# Mutational notes on a nanobody against a RelE/ParE family toxin

## The starting design and how it sits

The target is a type II toxin-antitoxin system toxin of the RelE/ParE family, from unclassified Endozoicomonas; the sequence shown may be one domain of it. Toxins of this family are normally held in check by a partner antitoxin. The binder is a nanobody of 115 residues. Structures and outcomes alike are computed, not measured, so real binding may differ from what is described here.

Target sequence: MQVIWEIRAEQDLVEYQDYIHQFNPEASIQVVDRIFARLDTLVDQPLTGKPGRIHGTREFAIPDLPWTLIYRMQEVNLIVVVLHHRRKKPFTE

Starting binder sequence: QVQLQESGGGLVQAGGSLRLSCAVSGITSSTYSMYWYRQAPGKQRELVAIIYFVGYTIYADSAKGRFTISRDNTKNTVYLQMDNLKPEDTAVYYCNAKYRGTSYWGQGTQVTVSS

Folding the sequences together gives this model.
């Protein structure tokens, strides 16, 4: 299974990582490490996420972090479309 | 078993370039992330660059704009292109792969930048 990180999700990750980096560069790396560690487990069991609010997507809340991965399945690909922070407004597109 | 082999180090003049390689064997999936670290004599090991398995990259402030991390999944190899090298870049460079919760380390390659 291949993992694809769409432009919106990459922009989300850059924004969160840059924000944390301003205060603690080591913590910014640790947070990104934890996100990818959880994504690694999701690749093994891609139906672990619940059906998403956006049609055709699934949602996977990252344990112990305030982020949710919004993703879809397409053939043999897991496509991450949004990385949502719970204190932001609900994602729309 | 998982093995990482660094190559591409050497002696180079300040302002020059080197490309380091980290060849990975024992992992048949592309779902590992790769870290480059360096350690100069008498200093603590420091992060240089990361490429996560999806292609997202992070650079240490000292490397931004001069170094580029990349991967070739067909060769199962990760590269660190180092441009505009400075004497303070002199160090042993190590690659470190993180896969399924385990870290694997190479033995390091020496980079020496003369002024």
């Amino acid at each position: 299974m291949q993992v694809i990180w769409e432009i919106r999700a990459e922009q989300d990750l850059v924004e969160y990582q840059d924000y944390i980096h301003q205060f603690n560069p080591e913590a910014s790396i640790q947070v990104v490490d934890r996100i990818f560690a959880r994504l690694d487990t999701l690749v093994d069991q891609p139906l672990t996420g619940k059906p998403g609010r956006i049609h055709g997507t699934r949602e996977f809340a990252i344990p112990d972090l305030p982020w949710t991965l919004i993703y879809r399945m397409q053939e043999v690909n897991l496509i991450v479309v949004v990385l949502h922070h719970r204190r932001k407004k609900p994602f729309t597109e | 078993q998982v093995q990482l082999q660094e190559s591409g180090g050497g002696l180079v003049q300040a302002g020059g370039s080197l490309r380091l390689s980290c060849a990975v064997s024992g992992i048949t999936s592309s779902t590992y992330s790769m870290y480059w670290y360096r350690q100069a004599p008498g200093k603590q090991r420091e992060l240089v660059a990361i490429i996560y398995f999806v292609g997202y990259t992070i650079y240490a402030d000292s490397a931004k704009g001069r170094f580029t991390i990349s991967r070739d999944n067909t060769k199962n190899t990760v590269y660190l292109q180092m441009d505009n090298l400075k004497p303070e870049d002199t160090a042993v460079y190590y690659c470190n792969a993180k896969y399924r919760g385990t870290s694997y380390w190479g033995q390091g390659t020496q980079v020496t930048v003369s002024s």

Both chains are numbered sequentially from their first residue. In the starting model, the nanobody sits mainly on two target helices and the edge of a nearby strand. CDR2 supplies most of the contact: Tyr52, Phe53, Val54, Tyr56 and Ile58 lie over a largely greasy surface that includes target Val3, Leu13, Val14, Val32, Phe36 and Leu39. From CDR1, Tyr35 hydrogen-bonds to target Asp33. From CDR3, Arg100 forms a salt bridge with target Asp44. Framework Leu47 rests against target Ile29.

Each trial mutates the best design so far, called the template. Mutations join the template only when predicted binding improves; otherwise it stays unchanged.

## Trial 1: tyrosine 52 to threonine

Tyr52, in CDR2, packs against target Val32, Asp33 and Phe36 and hydrogen-bonds to Asp33. The mutation to threonine is predicted to diminish binding greatly. The model no longer settles on a reliable placement, so no new contacts can be read. Threonine is small and has no aromatic ring, which probably leaves much of this contact unfilled.

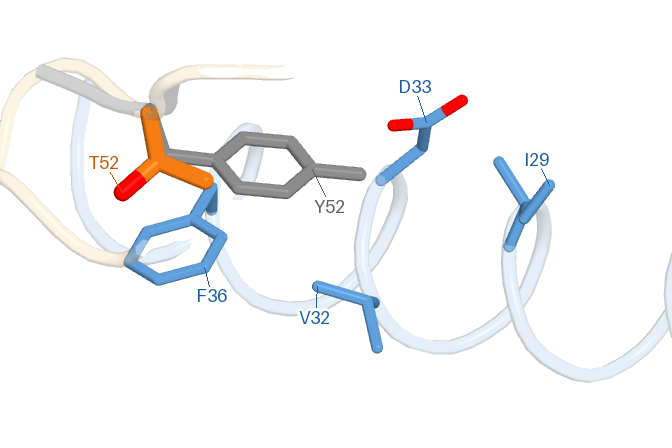
Tyrosine 52 to threonine laid onto the template's pose, with the old side chain in gray, the new one in orange and target Ile29, Val32, Asp33 and Phe36 in blue. These views use one predicted model apiece and draw its polar contacts as dashes; the text goes by what most predictions agree on, which may be fewer bonds.

## Trial 2: serine 33 to asparagine and tyrosine 56 to phenylalanine

Ser33, in CDR1, has no steady target contact. Tyr56, in CDR2, packs on target Leu13, Val14, Val32 and Phe36. Together, the two mutations are predicted to boost binding, and both enter the template. Phe56 keeps all four of its predecessor's contacts, while Asn33 only grazes Phe36. Elsewhere, Thr31 gains a hydrogen bond to target Asp40 and Phe53 loses its packing there. Shedding a hydroxyl in greasy surroundings may help, but the pair cannot be separated.

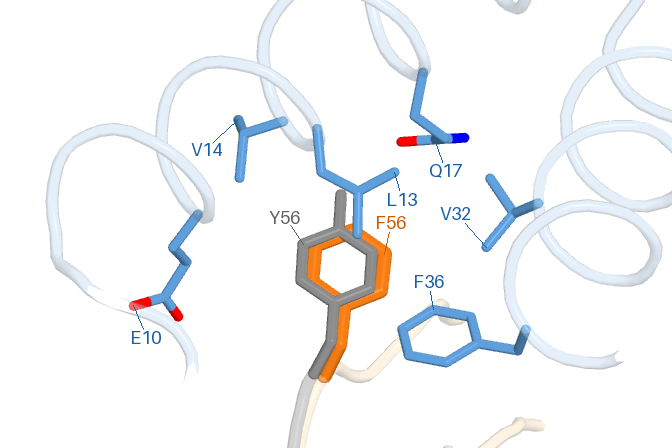
Tyrosine 56 to phenylalanine beside target Glu10, Leu13, Val14, Gln17, Val32 and Phe36.

## Trial 3: threonine 102 to glutamine

Thr102, in CDR3, makes no steady contact with the target. Changing it to glutamine is predicted to leave binding about level. Gln102 finds no steady partner either, which fits a position that plays little direct part in the interface.

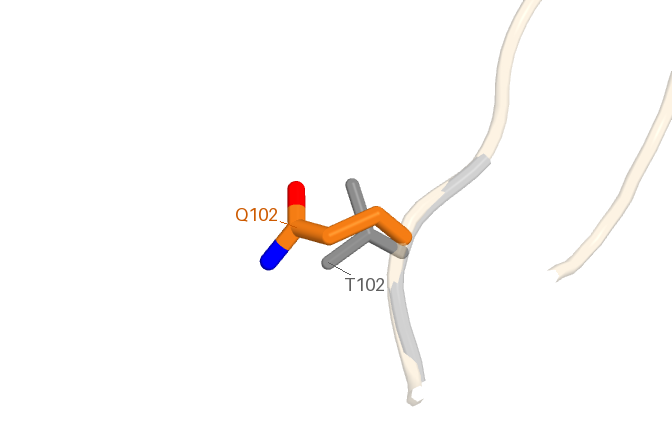
Threonine 102 to glutamine, with no target residue close enough to be drawn.

## Trial 4: phenylalanine 56 to tryptophan

Phe56 in the template packs on target Leu13, Val14, Val32 and Phe36. Tryptophan here is predicted to diminish binding. Yet Trp56 keeps every one of those contacts and adds Gln17, and Leu47 regains its packing on Ile29. The contacts therefore do not explain the loss; the larger side chain may simply fit less comfortably.

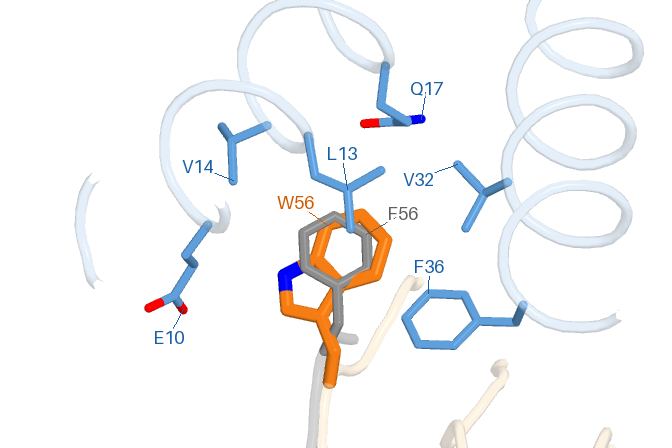
Phenylalanine 56 to tryptophan beside target Glu10, Leu13, Val14, Gln17, Val32 and Phe36.

## Trial 5: valine 54 to leucine

Val54, in CDR2, packs on target Val3, Trp5 and Phe36. Its mutation to leucine, another greasy residue but a larger one, is predicted to diminish binding greatly. No dependable placement emerges from the model. Since greasiness is preserved, the extra size is the likelier problem.

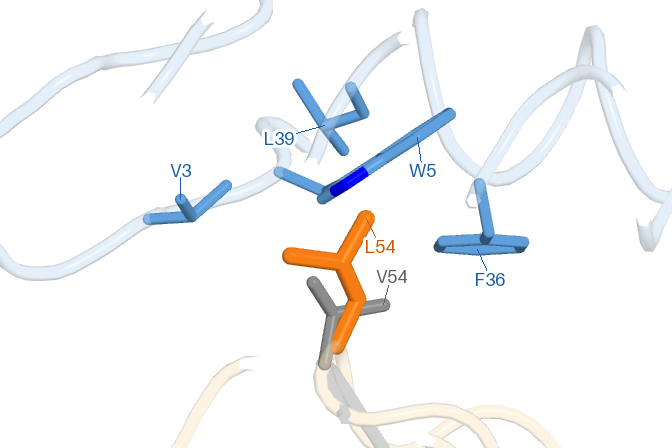
Valine 54 to leucine laid onto the template's pose, near target Val3, Trp5, Phe36 and Leu39.

## Trial 6: phenylalanine 53 to serine and phenylalanine 56 to arginine

Both residues belong to CDR2. Phe53 packs on target Val3, Phe36 and Leu39, and Phe56 on Leu13, Val14, Val32 and Phe36. Making both mutations is predicted to change binding very little. Ser53 retains only a faint touch on Phe36. Arg56 packs on Val14, hydrogen-bonds to Gln17 and forms a salt bridge with Asp18. Nearby, Tyr52 shifts its contacts from Asp33 to Gln17, Tyr35 loses its packing on Asp33, and Asn33 packs on Phe36. The new polar contacts may offset the lost greasy ones, though the two mutations are not tested apart.

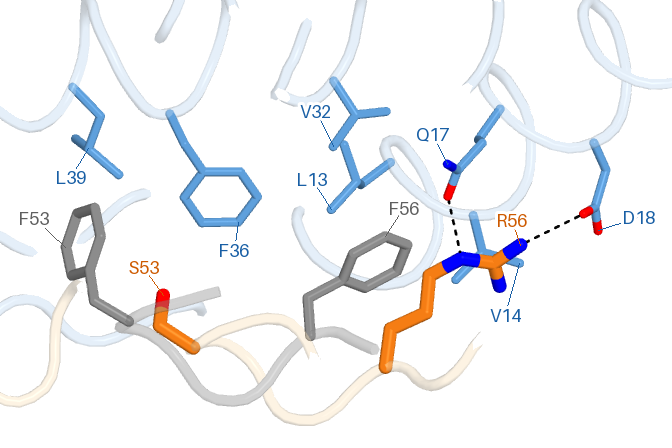
Phenylalanine 53 to serine and phenylalanine 56 to arginine, near target Leu13, Val14, Gln17, Asp18, Val32, Phe36 and Leu39.

## Trial 7: threonine 31 to valine and tyrosine 52 to asparagine

Thr31, in CDR1, hydrogen-bonds to target Asp40, while Tyr52 has its packing on Val32, Asp33 and Phe36 and its hydrogen bond to Asp33. The double mutation is predicted to diminish binding greatly, and the model gives no trustworthy placement. Valine cannot replace threonine's side-chain hydrogen bonding, and asparagine lacks tyrosine's ring; the result does not say which matters more.

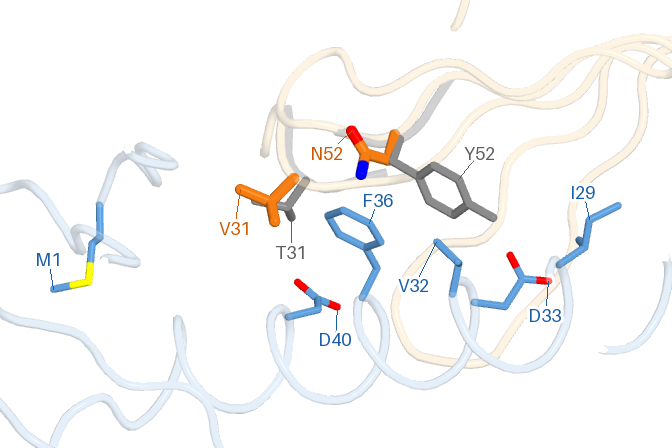
Threonine 31 to valine and tyrosine 52 to asparagine laid onto the template's pose, near target Met1, Ile29, Val32, Asp33, Phe36 and Asp40.

## Trial 8: tyrosine 35 to isoleucine

Tyr35, in CDR1, both hydrogen-bonds to and packs on target Asp33. With isoleucine in its place, binding is predicted to diminish. Ile35 has no steady target contact. Its side chain cannot form a hydrogen bond, a plausible reason for the loss beside an acidic residue.

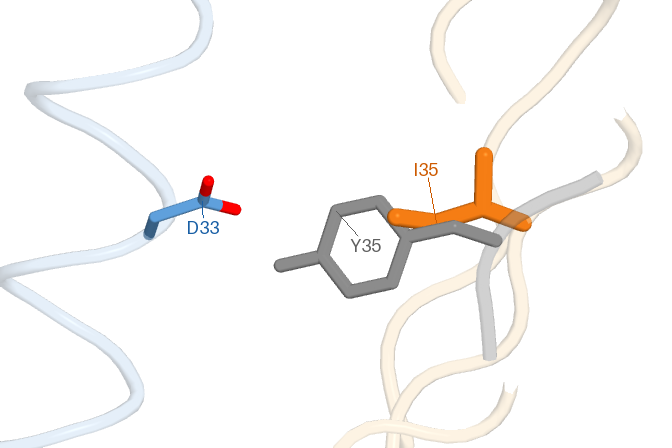
Tyrosine 35 to isoleucine beside target Asp33.

## Trial 9: isoleucine 50 to threonine

Ile50, in CDR2, packs on target Ile29. Mutation to threonine is predicted to diminish binding. Thr50 loses that contact, and Thr31 loses its hydrogen bond to Asp40. Leu47 packing on Ile29 and a hydrogen bond from Asp61 to target His21 appear, but evidently do not make up the difference. A more polar side chain is probably a poorer match for Ile29.

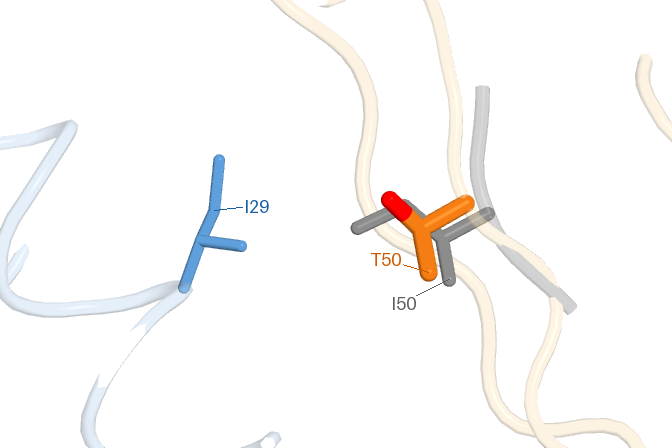
Isoleucine 50 to threonine beside target Ile29.

## Trial 10: tyrosine 35 to phenylalanine and arginine 100 to asparagine

Tyr35 hydrogen-bonds to and packs on target Asp33; Arg100, in CDR3, forms a salt bridge with target Asp44. This pair of mutations is predicted to diminish binding. Phe35 still packs on Asp33 but without the hydrogen bond, and Asn100 makes only slight contact with Asp40. Leu47 gains Ile29, while Phe53 trades Phe36 for Asp40. Losing a hydroxyl and a positive charge near acidic residues plausibly hurts, but the shares are unknown.

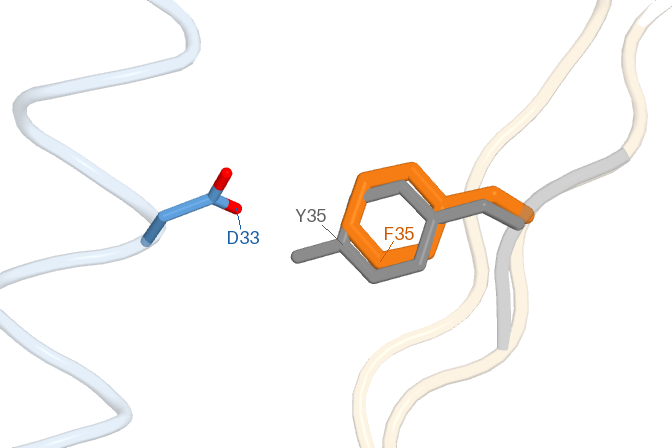
Tyrosine 35 to phenylalanine beside target Asp33.

## Trial 11: lysine 98 to phenylalanine

Lys98, in CDR3, forms a salt bridge with target Asp33 in the template. Replacing it with phenylalanine is predicted to diminish binding greatly. The model offers no reliable placement for the variant. Phenylalanine carries no charge to pair with the aspartate, which is the likeliest fault.

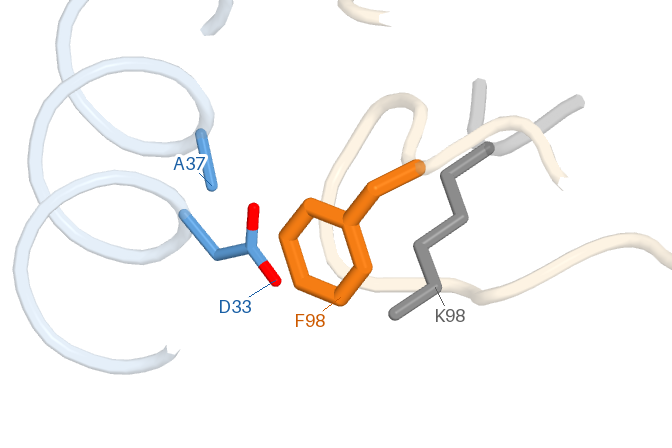
Lysine 98 to phenylalanine near target Asp33 and Ala37.

## Trial 12: threonine 31 to glutamate and tyrosine 52 to alanine

Thr31 hydrogen-bonds to target Asp40, and Tyr52 contacts Val32, Asp33 and Phe36. Together, these mutations are predicted to diminish binding greatly, again without a dependable placement. Glutamate would bring negative charge towards an aspartate, and alanine removes nearly all of the tyrosine side chain. Either could contribute; the trial does not separate them.

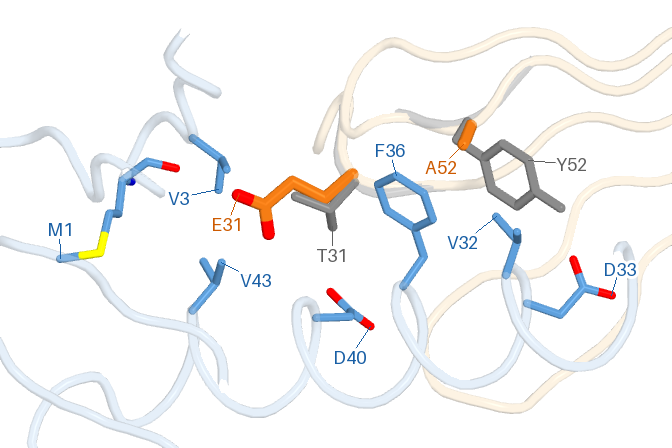
Threonine 31 to glutamate and tyrosine 52 to alanine laid onto the template's pose, near target Met1, Val3, Val32, Asp33, Phe36, Asp40 and Val43.

## Trial 13: methionine 34 to valine

Met34, in CDR1, has no steady contact with the target. Mutation to valine is predicted to boost binding, and Val34 joins the template. It touches nothing on the target itself, but Arg100 gains a salt bridge with Asp40. How a non-contacting residue brings this about is not clear from the contacts; an indirect effect on the binder's own packing is possible.

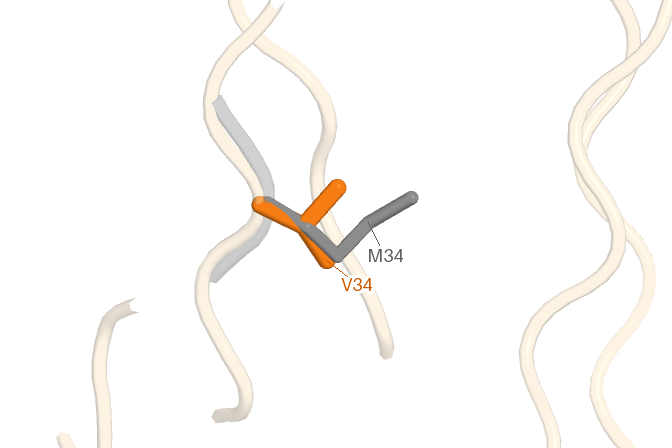
Methionine 34 to valine, with no target residue close enough to be drawn.

## Trial 14: phenylalanine 53 to leucine

Phe53 now packs on target Val3, Phe36, Leu39 and Asp40. Leucine in its place is predicted to diminish binding greatly. Leu53 keeps only Val3, and Val54 loses its own contact with Val3, while Phe56 gains Gln17. Leucine is greasy but smaller and not aromatic, so it probably cannot cover the same surface.

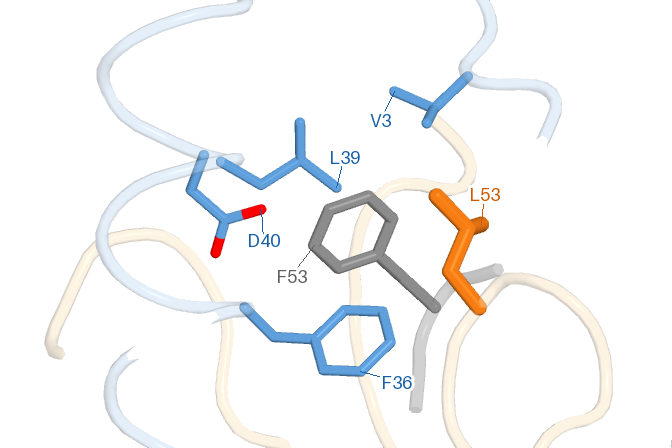
Phenylalanine 53 to leucine beside target Val3, Phe36, Leu39 and Asp40.

## Trial 15: tyrosine 52 to leucine and tyrosine 99 to histidine

Tyr52 holds its contacts with target Val32, Asp33 and Phe36; Tyr99, in CDR3, has no steady contact. The double mutation is predicted to diminish binding greatly, and no reliable placement results. Leucine offers neither a ring nor a hydroxyl, a likely handicap at position 52, but the part played by His99 stays unresolved.

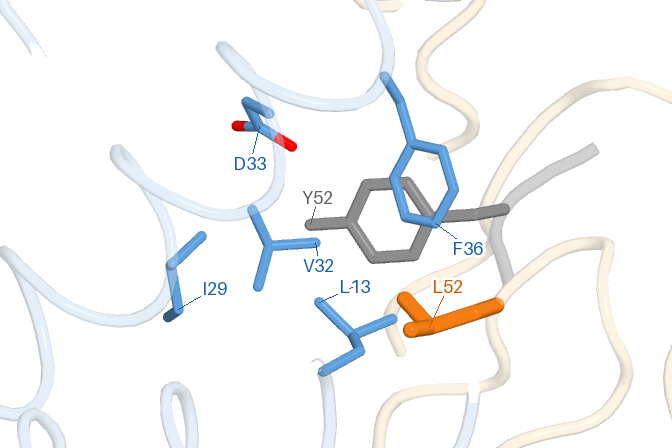
Tyrosine 52 to leucine near target Leu13, Ile29, Val32, Asp33 and Phe36.

## Trial 16: tyrosine 52 to asparagine

Here asparagine replaces Tyr52, with its contacts to target Val32, Asp33 and Phe36, and nothing else changes. Binding is again predicted to diminish greatly, with no trustworthy placement. This shows that the asparagine mutation is costly on its own. Asparagine is polar but lacks the aromatic surface, so polarity alone seems insufficient.

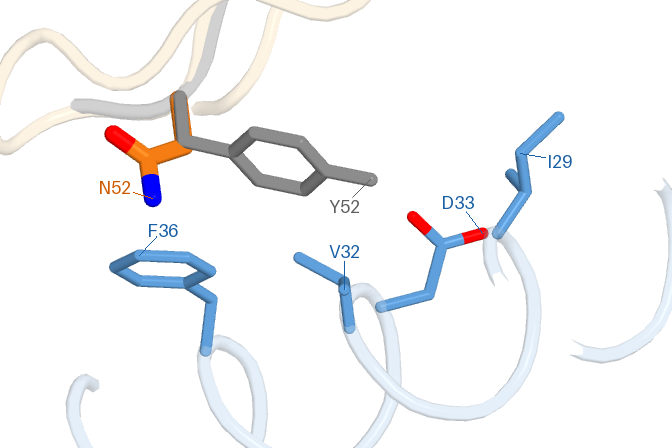
Tyrosine 52 to asparagine laid onto the template's pose, near target Ile29, Val32, Asp33 and Phe36.

## Trial 17: tyrosine 99 to arginine

Tyr99 makes no steady target contact. Its mutation to arginine is predicted to boost binding, and Arg99 enters the template. The new side chain forms a salt bridge with target Asp40, on which Arg100 now also packs. Opposite charges meeting at a previously idle position give a likely reason.

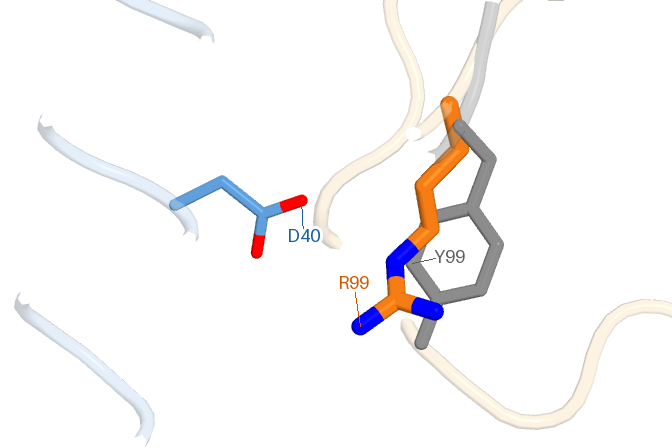
Tyrosine 99 to arginine beside target Asp40.

## Trial 18: threonine 31 to arginine

Thr31 hydrogen-bonds to and packs on target Asp40. Mutation to arginine is predicted to boost binding greatly, and Arg31 is carried forward. It forms salt bridges with both Asp40 and Asp44 and packs on Asp40 and Val43, although Arg100 loses its packing on Asp40. A long, positively charged side chain probably suits this acidic patch better than a short neutral one.

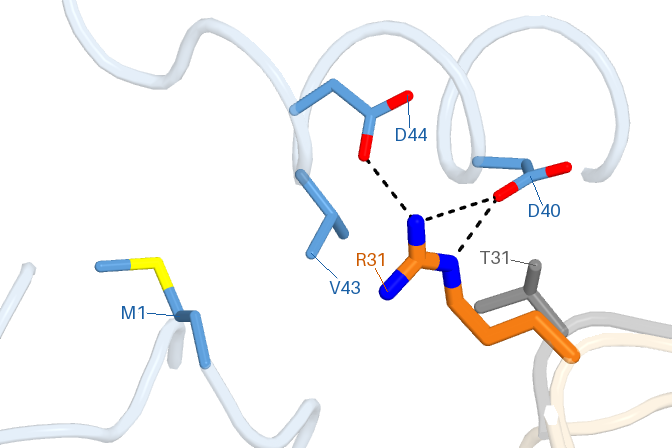
Threonine 31 to arginine near target Met1, Asp40, Val43 and Asp44.

## Trial 19: tyrosine 52 to isoleucine

Tyr52 still packs on target Val32, Asp33 and Phe36 and hydrogen-bonds to Asp33. Isoleucine is predicted to diminish binding greatly. Ile52 keeps Val32 and Phe36 but loses Asp33. Lys98 gains a salt bridge with Asp33 and Arg100 packs on Asp40, while Phe56 loses Val32 and Ile58 loses Ile29. Greasy contact alone appears not to replace tyrosine's combination of ring and hydroxyl.

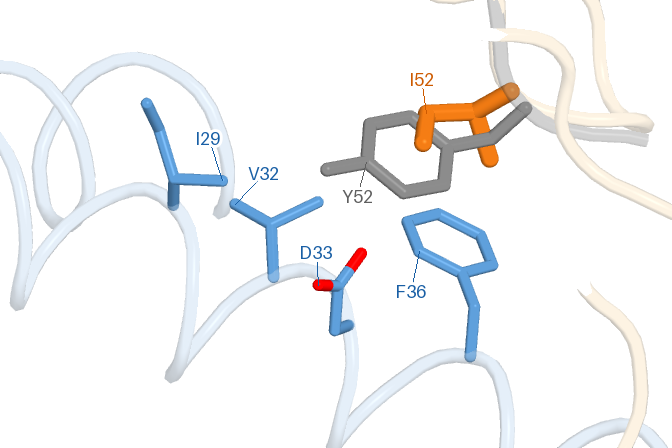
Tyrosine 52 to isoleucine beside target Ile29, Val32, Asp33 and Phe36.

## The final design

The best design is the template from trial 18, carrying Arg31, Asn33, Val34, Phe56 and Arg99. It is predicted to bind far better than the starting design, through a confidently modelled interface.

Final binder sequence: QVQLQESGGGLVQAGGSLRLSCAVSGITSSRYNVYWYRQAPGKQRELVAIIYFVGFTIYADSAKGRFTISRDNTKNTVYLQMDNLKPEDTAVYYCNAKRRGTSYWGQGTQVTVSS

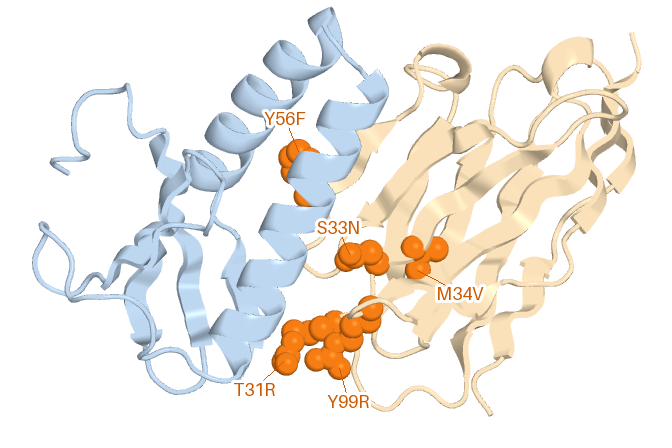
The whole final complex, with the target in pale blue, the binder in pale orange and the side chains that differ from the start as orange spheres.

## What this target wants from a binder

The predictions favor an aromatic, greasy CDR2 flanked by positive charge. Position 52 is the most thoroughly tested: threonine, asparagine and isoleucine each fail badly alone, so tyrosine, with both ring and hydroxyl, is the residue to keep against target Val32, Asp33 and Phe36.

Around it, fit matters as much as greasiness. Position 54 favors compact valine over leucine, and position 50 favors isoleucine over threonine. Position 53 favors phenylalanine over leucine, though serine is tolerated when arginine arrives at 56. At 56, phenylalanine is favored over tryptophan; its advantage over tyrosine is less certain, because that change came with Asn33.

The acidic residues Asp33, Asp40 and Asp44 call for hydrogen bonding or positive charge. Tyrosine at 35 is favored over isoleucine, and lysine at 98 over phenylalanine. Arginine at 31 and 99 is predicted to help by engaging Asp40, with Arg31 also reaching Asp44. Arg100 serves the same patch, but its own value is untested because its only mutation was paired with one at 35.

What to avoid is a small or non-aromatic residue at 52, extra bulk at 54 or 56, and the loss of positive charge at 98. Negative charge near Asp40 is a reasonable further caution, though glutamate at 31 was tried only alongside a change at 52. Finally, positions without target contact can still matter: glutamine at 102 changes little, yet valine at 34 is predicted to help for reasons the contacts do not reveal.